# Nanobody substitutions against an Acidobacteriota cytoskeletal protein

The surface covered by the nanobody was a stretch of β-strands, with small glycines set among polar and charged side chains. It belonged to a polymer-forming cytoskeletal protein from an Acidobacteriota bacterium, of which the sequence below may be one domain. All structures and binding outcomes here came from computational prediction, and none was measured.

Target sequence: MDSNSRAEAPSRLPAGLVVTGEITSDHDLTIDGTFDGQITVPEQHVSISASAKVNAKIIARAVTIAGKVEGSVAAAERVTLASSATVRAHIQTPSIALIEGAQFTGTVDPSRNEAAVHVAKYRQKQA

Starting nanobody: QVQLQESGGGLVQPGGSLRLSCAASGTTVSGKSMGWYRQAPGKERELVASIYSLGSTNYAESVEGRFTISRDNVKNTLYLQMNSLKPEDTAMYYCRDSWGDSWGQGTQVTVSS

Computed backbone of the complex, before any changes:
Amino acid sequence: MDSNSRAEAPSRLPAGLVVTGEITSDHDLTIDGTFDGQITVPEQHVSISASAKVNAKIIARAVTIAGKVEGSVAAAERVTLASSATVRAHIQTPSIALIEGAQFTGTVDPSRNEAAVHVAKYRQKQA
Amino acid sequence: QVQLQESGGGLVQPGGSLRLSCAASGTTVSGKSMGWYRQAPGKERELVASIYSLGSTNYAESVEGRFTISRDNVKNTLYLQMNSLKPEDTAMYYCRDSWGDSWGQGTQVTVSS
Repeated sequence: MDSNSRAEAPSRLPAGLVVTGEITSDHDLTIDGTFDGQITVPEQHVSISASAKVNAKIIARAVTIAGKVEGSVAAAERVTLASSATVRAHIQTPSIALIEGAQFTGTVDPSRNEAAVHVAKYRQKQA
Repeated sequence: QVQLQESGGGLVQPGGSLRLSCAASGTTVSGKSMGWYRQAPGKERELVASIYSLGSTNYAESVEGRFTISRDNVKNTLYLQMNSLKPEDTAMYYCRDSWGDSWGQGTQVTVSS
């Protein structure tokens, strides 16, 4: 087994591809294209690129969003909305960072630990 | 051109039931994400229920167990069955086609004794 060739390369849905269905994976995911359905990767990181459009129920360890997302997002550790993100979703996560410029409509529910939700306050915190 | 037309709203007593319909033209309701949103006066529009391409669903916590989203592919119609209605369910209800970025014009639901 070659540890370099196998280790941790993310699975990728390339730009221009339109997929409907359900994704499960034991690898991190990068979505550049269009996806509709369900993503269930509770131990993995999902990256949604600026080019991506995702209408989905997403369950992950962590989610980074730079593109368009509608639906629901449950992340065990964190959700990050990059400056290019447009998100309309219910989000459940102990930690959330919204980078200046991100567009968000929806709700953020912490886990059962109410102290686990963190909203990045880039404008409110000194850079 | 996608057009979405909601119907089935009305005035109902607490504990009652309504079924909302959304007739689609210019698109199909099958094979993609469709949803119901609602907006009460002075509040932002909120997601109530979604149905995704393969039929999995998601509900707002406030309606789970009381509302059911479904679709009829032959009639090209999305439904929201609303049971055990409460005054806080009073809102304008909208059909949403996320793929086409389209909204219906809405149907009013009023729950009042």

Residues were numbered sequentially along each chain, not by an antibody scheme. Every substitution was made in the nanobody, and each variant was compared with the template, the best design up to that point.

## Y52W

Tyr52, in CDR2, lay against target Gly37, Asn55, Ala56 and Lys57. Replacing it with tryptophan decreased predicted affinity. The variant could not be placed reliably on the target, possibly because the fused rings were too bulky for this patch.

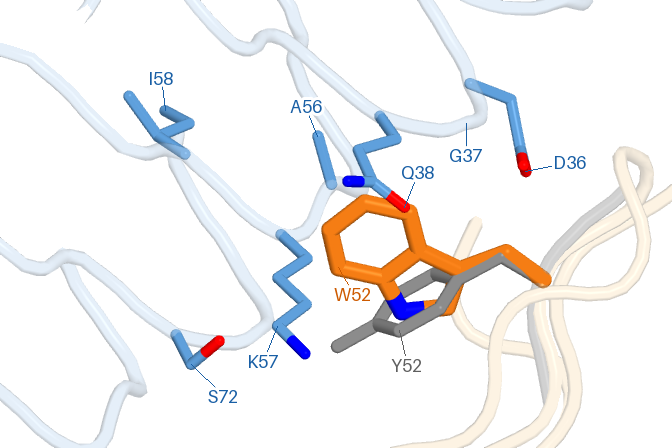
Y52W overlaid on the template's pose near target Gly37, Ala56 and Lys57, with the old side chain gray, the new one orange and target residues blue. Throughout, dashed lines are the polar contacts of just the one model drawn; the description keeps to bonds found in a majority of the models.

## Y52M

Methionine was tried in place of the same tyrosine, over target Gly37 and Asn55 to Lys57. It underperformed in silico and gave no dependable binding geometry. A flexible chain may have been a poor substitute for a flat, rigid ring.

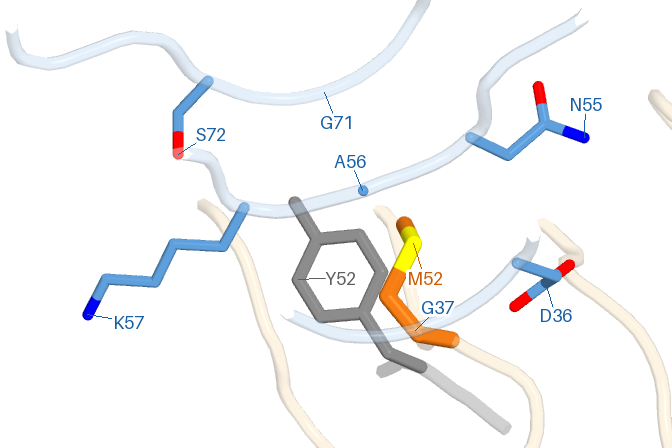
Y52M with target Gly37, Asn55, Ala56 and Lys57.

## L54F

Leu54, also in CDR2, touched target Gly21. Phenylalanine was predicted to be tolerated, with no clear gain, so the template stayed. The ring additionally reached target Thr20, and the binder's Ser98 gained a backbone hydrogen bond to target Lys53. Extra hydrophobic bulk apparently offered little here.

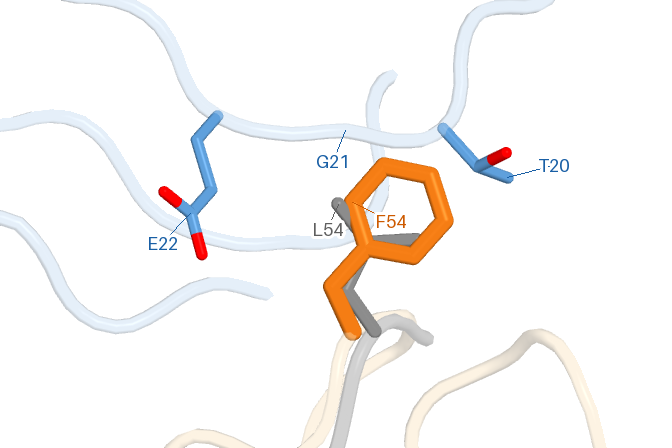
L54F beside target Thr20, Gly21 and Glu22.

## N58L

Asn58 of CDR2 rested on target Ser72. The change to leucine was predicted to be damaging. No trustworthy complex emerged, and a branched hydrocarbon may have fitted poorly beside the small polar serine.

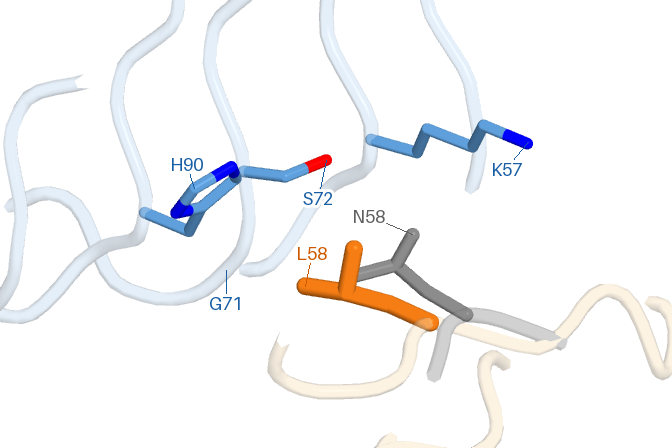
N58L near target Lys57, Ser72 and His90.

## L54T

Leu54, whose only partner was target Gly21, was changed to threonine. Predicted affinity increased, and this variant became the template. Thr54 contacted target Gly21, Glu22 and Gly37 and hydrogen-bonded to Gln38. Elsewhere, the binder's Ser98 gained a backbone bond to target Lys53, and Trp99 exchanged target Thr34 for Thr20. A compact side chain with both a hydroxyl and a methyl probably suited this partly polar spot.

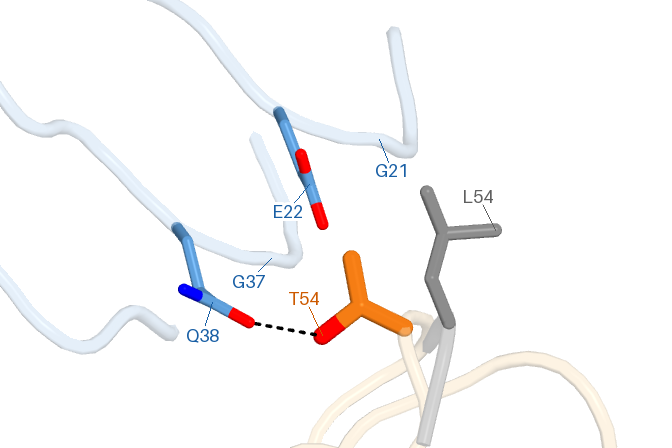
L54T among target Gly21, Glu22, Gly37 and Gln38.

## S53T

Ser53 of CDR2 touched target Thr20 and Asp36, hydrogen-bonding to both the side chain and backbone of the aspartate. Threonine underperformed in silico. It stayed against both residues, but of the hydrogen bonds only that to the Asp36 backbone survived. The added methyl probably disturbed a close fit.

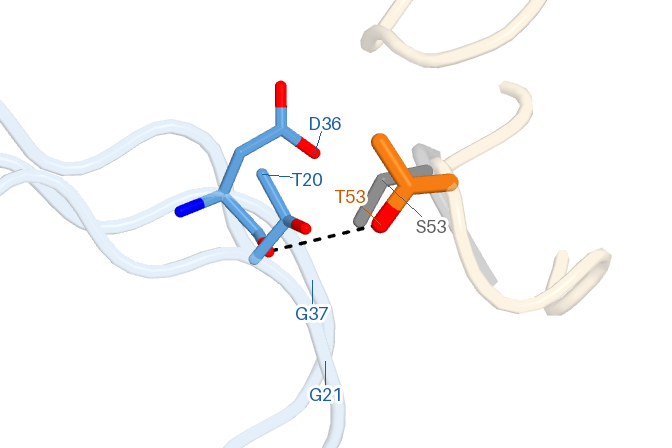
S53T next to target Thr20 and Asp36.

## T54F and N58A

Phenylalanine replaced Thr54, which touched target Gly21, Glu22 and Gly37 and bonded to Gln38, while alanine replaced Asn58 over target Ser72. Together they lowered predicted affinity. Phe54 covered target Thr20 to Glu22 without the Gln38 bond, and Ala58 only grazed Ser72. Losing the threonine was a plausible cause, although the pair did not separate the effects.

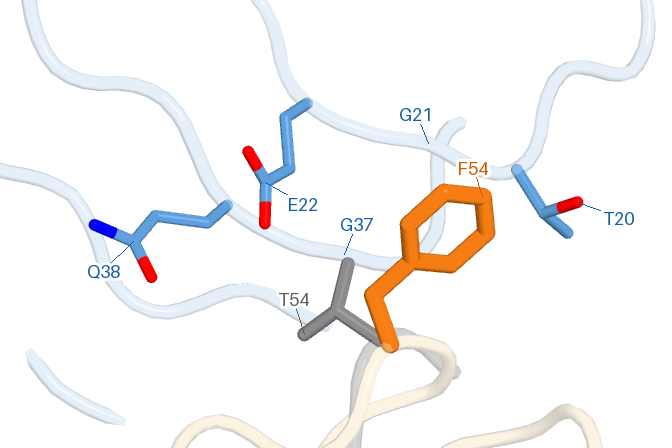
T54F with target Thr20, Gly21, Glu22 and Gln38.

## R96N

Arg96, in CDR3, formed a salt bridge with target Glu70 while lying close to the like-charged target Arg88. Asparagine sharply decreased predicted affinity, and the complex could not be modelled with confidence. The salt bridge, which a short neutral amide cannot make, likely outweighed any repulsion from Arg88.

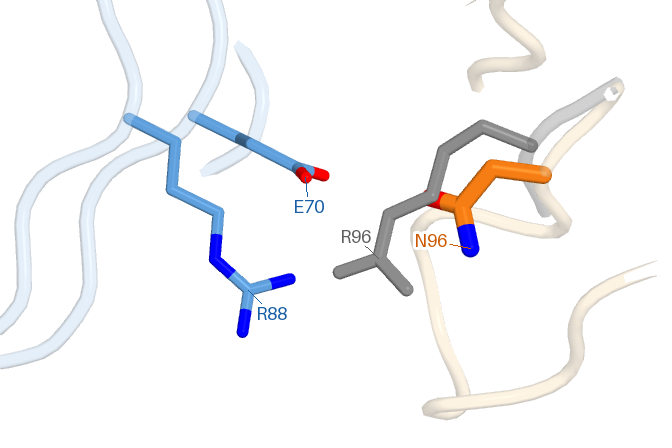
R96N near target Glu70 and Arg88.

## T54S

Serine removed the methyl from Thr54, the neighbour of target Gly21, Glu22, Gly37 and Gln38. This was predicted to be damaging. Ser54 touched only Gly21, and the binder's Ser33 and Tyr52 lost hydrogen bonds to the target backbone. A hydroxyl alone seemed insufficient, perhaps because the methyl helped seat the loop.

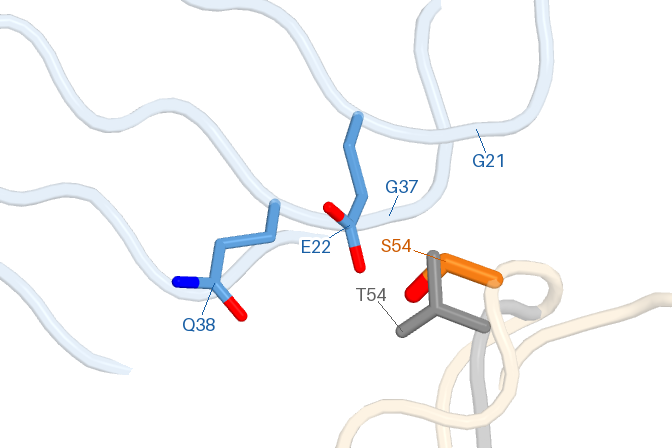
T54S beside target Gly21, Glu22, Gly37 and Gln38.

## S33F

Ser33, in CDR1, hydrogen-bonded to target Asp36 through both backbone and side chain, and also to the backbone of target Asn55. Phenylalanine outperformed it in silico and was carried into the template. Phe33 kept the backbone bond to Asp36 and lay across target Asn55 and Glu70. The binder's Ser98 gained a bond to Asn55, while Ser56 lost one to target Gln38. The surface buried by the ring presumably more than repaid the lost hydroxyl.

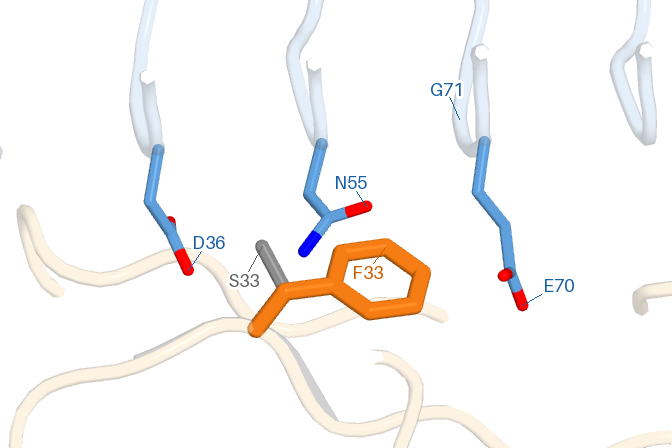
S33F with target Asp36, Asn55 and Glu70.

## Y52F and N58A

Tyr52, then against target Asn55, Ala56, Lys57 and Gly71, became phenylalanine, and Asn58, only skimming target Lys57 and Ser72, became alanine. The pair was predicted to be strongly advantageous and gave the next template.

Phe52 kept the tyrosine's partners and added target Gly37, while Ala58 lightly brushed target Ser72 and His90. In the binder's framework, Leu47 settled against His90 and the Ala60 backbone hydrogen-bonded to it. Ser56 regained its bond to target Gln38. Trimming both side chains may have let the nanobody sit closer, but neither substitution could be credited alone.

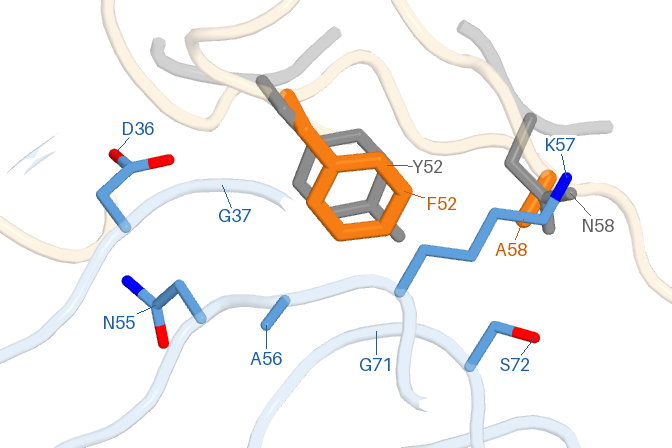
Y52F and N58A with target Gly37, Asn55, Ala56, Lys57, Gly71 and Ser72.

## S53N

Ser53, still held by hydrogen bonds to target Asp36, was changed to asparagine. Predicted affinity fell steeply. Asn53 retained only the bond to the Asp36 backbone, and the binder's Phe52 lost target Gly37 and Asn55. The larger amide appeared to displace the surrounding loop.

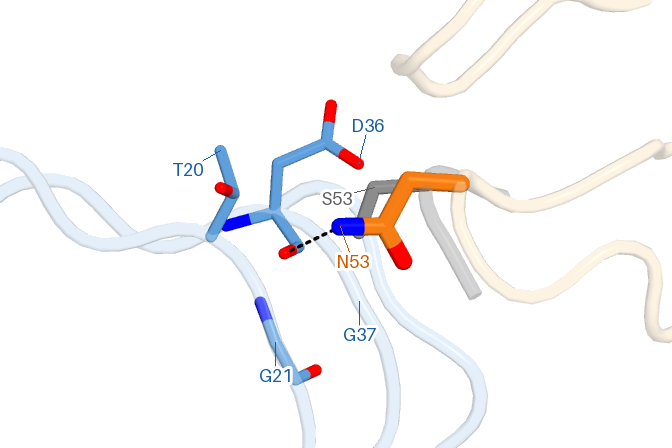
S53N near target Thr20, Asp36 and Gly37.

## F52I

Isoleucine replaced Phe52, which spanned target Gly37, Asn55, Ala56, Lys57 and Gly71. The variant underperformed by a wide margin in silico, and its placement was uncertain. As with methionine, hydrophobicity without a flat ring seemed inadequate for this glycine- and alanine-lined patch.

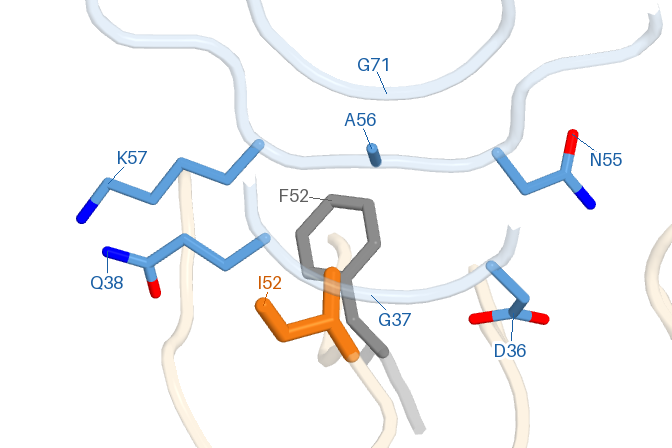
F52I over target Gly37, Asn55, Ala56, Lys57 and Gly71.

## F33Y

Phe33 lay on target Asn55 and Glu70, with its backbone bonded to Asp36. Tyrosine left predicted affinity essentially unchanged, and the template kept phenylalanine. Tyr33 preserved those contacts and reached target Gly71, but its hydroxyl found no hydrogen-bond partner. The shared ring was probably what mattered.

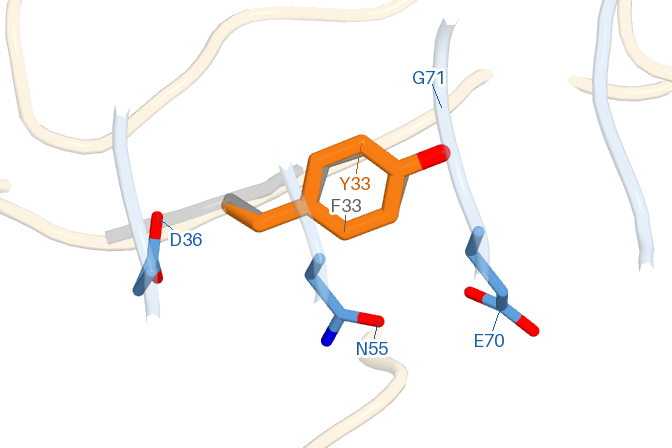
F33Y with target Asp36, Asn55, Glu70 and Gly71.

## S53R

Arginine put a positive charge where Ser53 bonded to target Asp36. It was predicted to be severely damaging. Arg53 made no salt bridge and lay instead along target Thr20, Gly21 and Gly37, while the binder's Phe52 again lost Gly37 and Asn55. The site was probably too tight for a long side chain, even one of complementary charge.

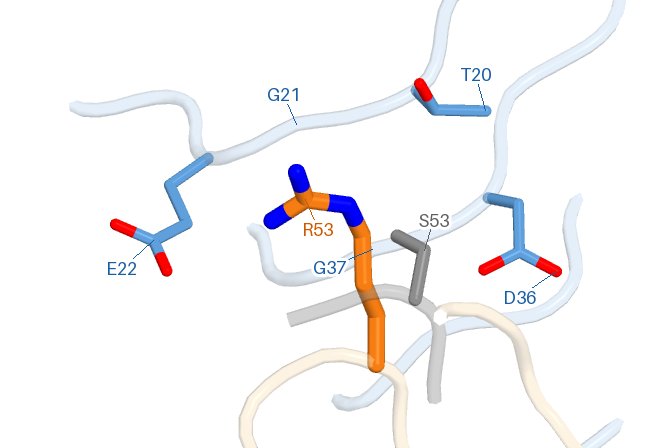
S53R beside target Thr20, Gly21, Asp36 and Gly37.

## S53D

Aspartate put a negative charge in place of the Ser53 hydroxyl facing target Asp36. Predicted affinity decreased greatly, and no reliable arrangement was found. Repulsion between the carboxylates may have compounded the cost of a larger residue.

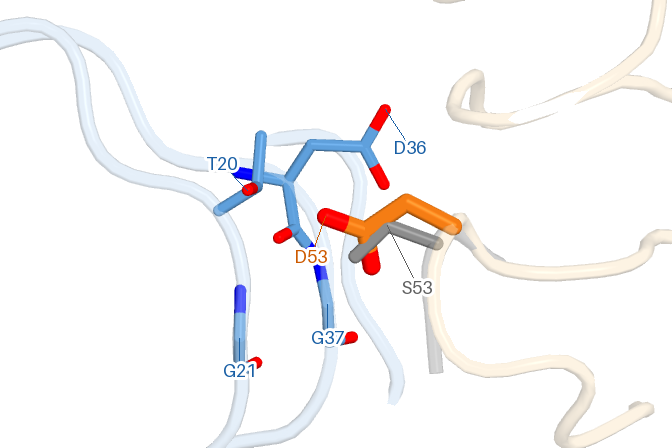
S53D overlaid on the template's pose near target Thr20 and Asp36.

## A58V and R96K

Valine replaced Ala58, in light contact with target Ser72 and His90, and lysine replaced Arg96, the salt-bridge partner of target Glu70. This variant markedly underperformed in silico. Lys96 kept the bridge, and Val58 pressed on target Lys57 and Ser72. The binder's Leu47 and Ala60 lost target His90, Ser98 lost its bond to target Lys53, and Trp99 gained contacts with target Lys68 to Glu70. The nanobody seemed to have shifted, and either substitution could have been responsible.

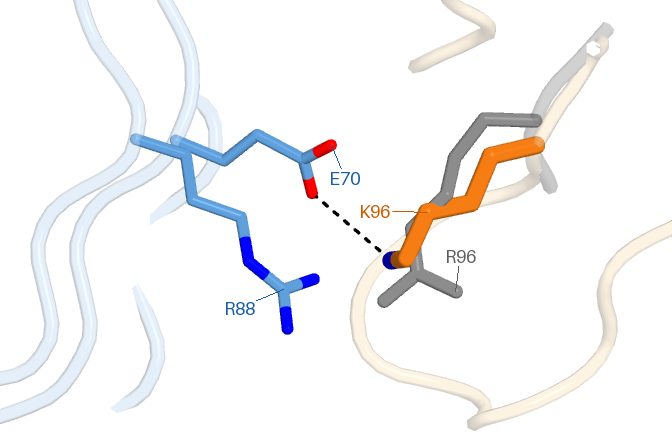
R96K near target Glu70 and Arg88.

## S53Q and A58P

Ser53, bonded to target Asp36, became glutamine, and Ala58, at the edge of target Ser72 and His90, became proline. The combination was predicted to be highly damaging and yielded no credible complex. Glutamine may have crowded Asp36 and proline may have distorted the backbone, but their effects were not separable.

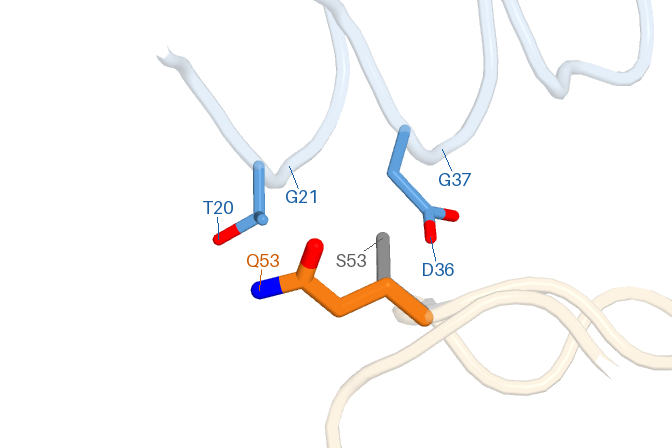
S53Q overlaid on the template's pose near target Thr20, Asp36 and Gly37.

## F52W and R96Q

Tryptophan replaced Phe52 on the target patch around Ala56, and glutamine replaced Arg96 opposite target Glu70. Predicted affinity dropped substantially, with the binding mode left unresolved. Both may have contributed, since Trp52 and a neutral amide at position 96 had each underperformed separately in earlier templates.

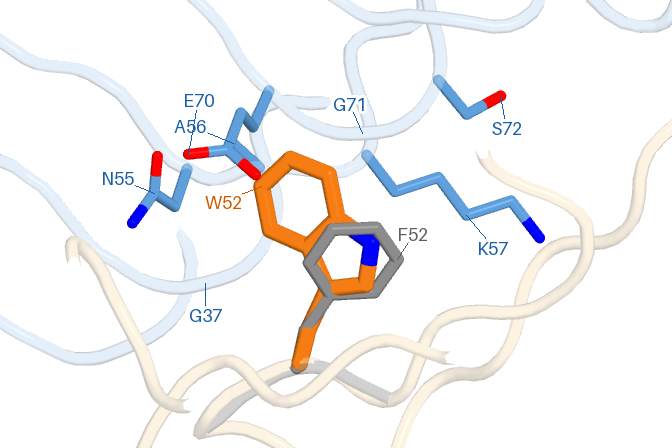
F52W overlaid on the template's pose near target Gly37, Asn55, Ala56, Lys57 and Gly71.

## The final design

The best design carried S33F, Y52F, L54T and N58A. It far outperformed the starting nanobody in silico, and its interface was predicted with confidence.

Final nanobody: QVQLQESGGGLVQPGGSLRLSCAASGTTVSGKFMGWYRQAPGKERELVASIFSTGSTAYAESVEGRFTISRDNVKNTLYLQMNSLKPEDTAMYYCRDSWGDSWGQGTQVTVSS

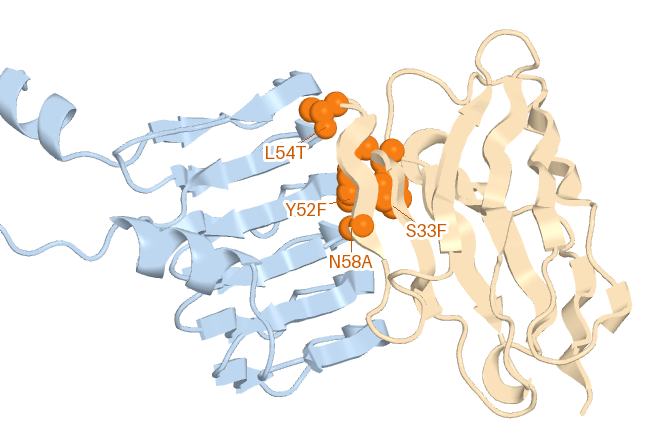
The whole final complex, with the target pale blue, the binder pale orange and side chains that differ from the start shown as orange spheres.

## What the predictions favored for this target

Target Asp36 was a hub, hydrogen-bonded by the binder's Phe33 backbone, Ser53 and Trp99. The predictions favored serine at position 53, where every larger replacement tried did worse. They also favored arginine at 96, paired with target Glu70, which the binder's Tyr37 and Ser98 bonded as well. Lysine at 96 was never tested alone.

Single aromatic rings suited positions 33 and 52. Phenylalanine or tyrosine served at 33, across target Asn55 and Glu70, and the best design had phenylalanine at 52, over the patch lined by target Gly37, Ala56 and Gly71. Threonine was preferred at 54, against target Gly21 and Gly37, although in the final model the bond to target Gln38 came from the binder's Ser56. Alanine at 58, introduced together with Phe52, accompanied framework contacts from Leu47 and Ala60 to target His90. Trp99 covered target Thr34 to Asp36, Lys53 and Asn55, but was never varied.

The predictions argued against tryptophan or non-aromatic side chains at 52, added bulk or charge at 53, and neutral amides at 96. Leucine at 58 was also disfavored, as were the paired variants carrying valine or proline there.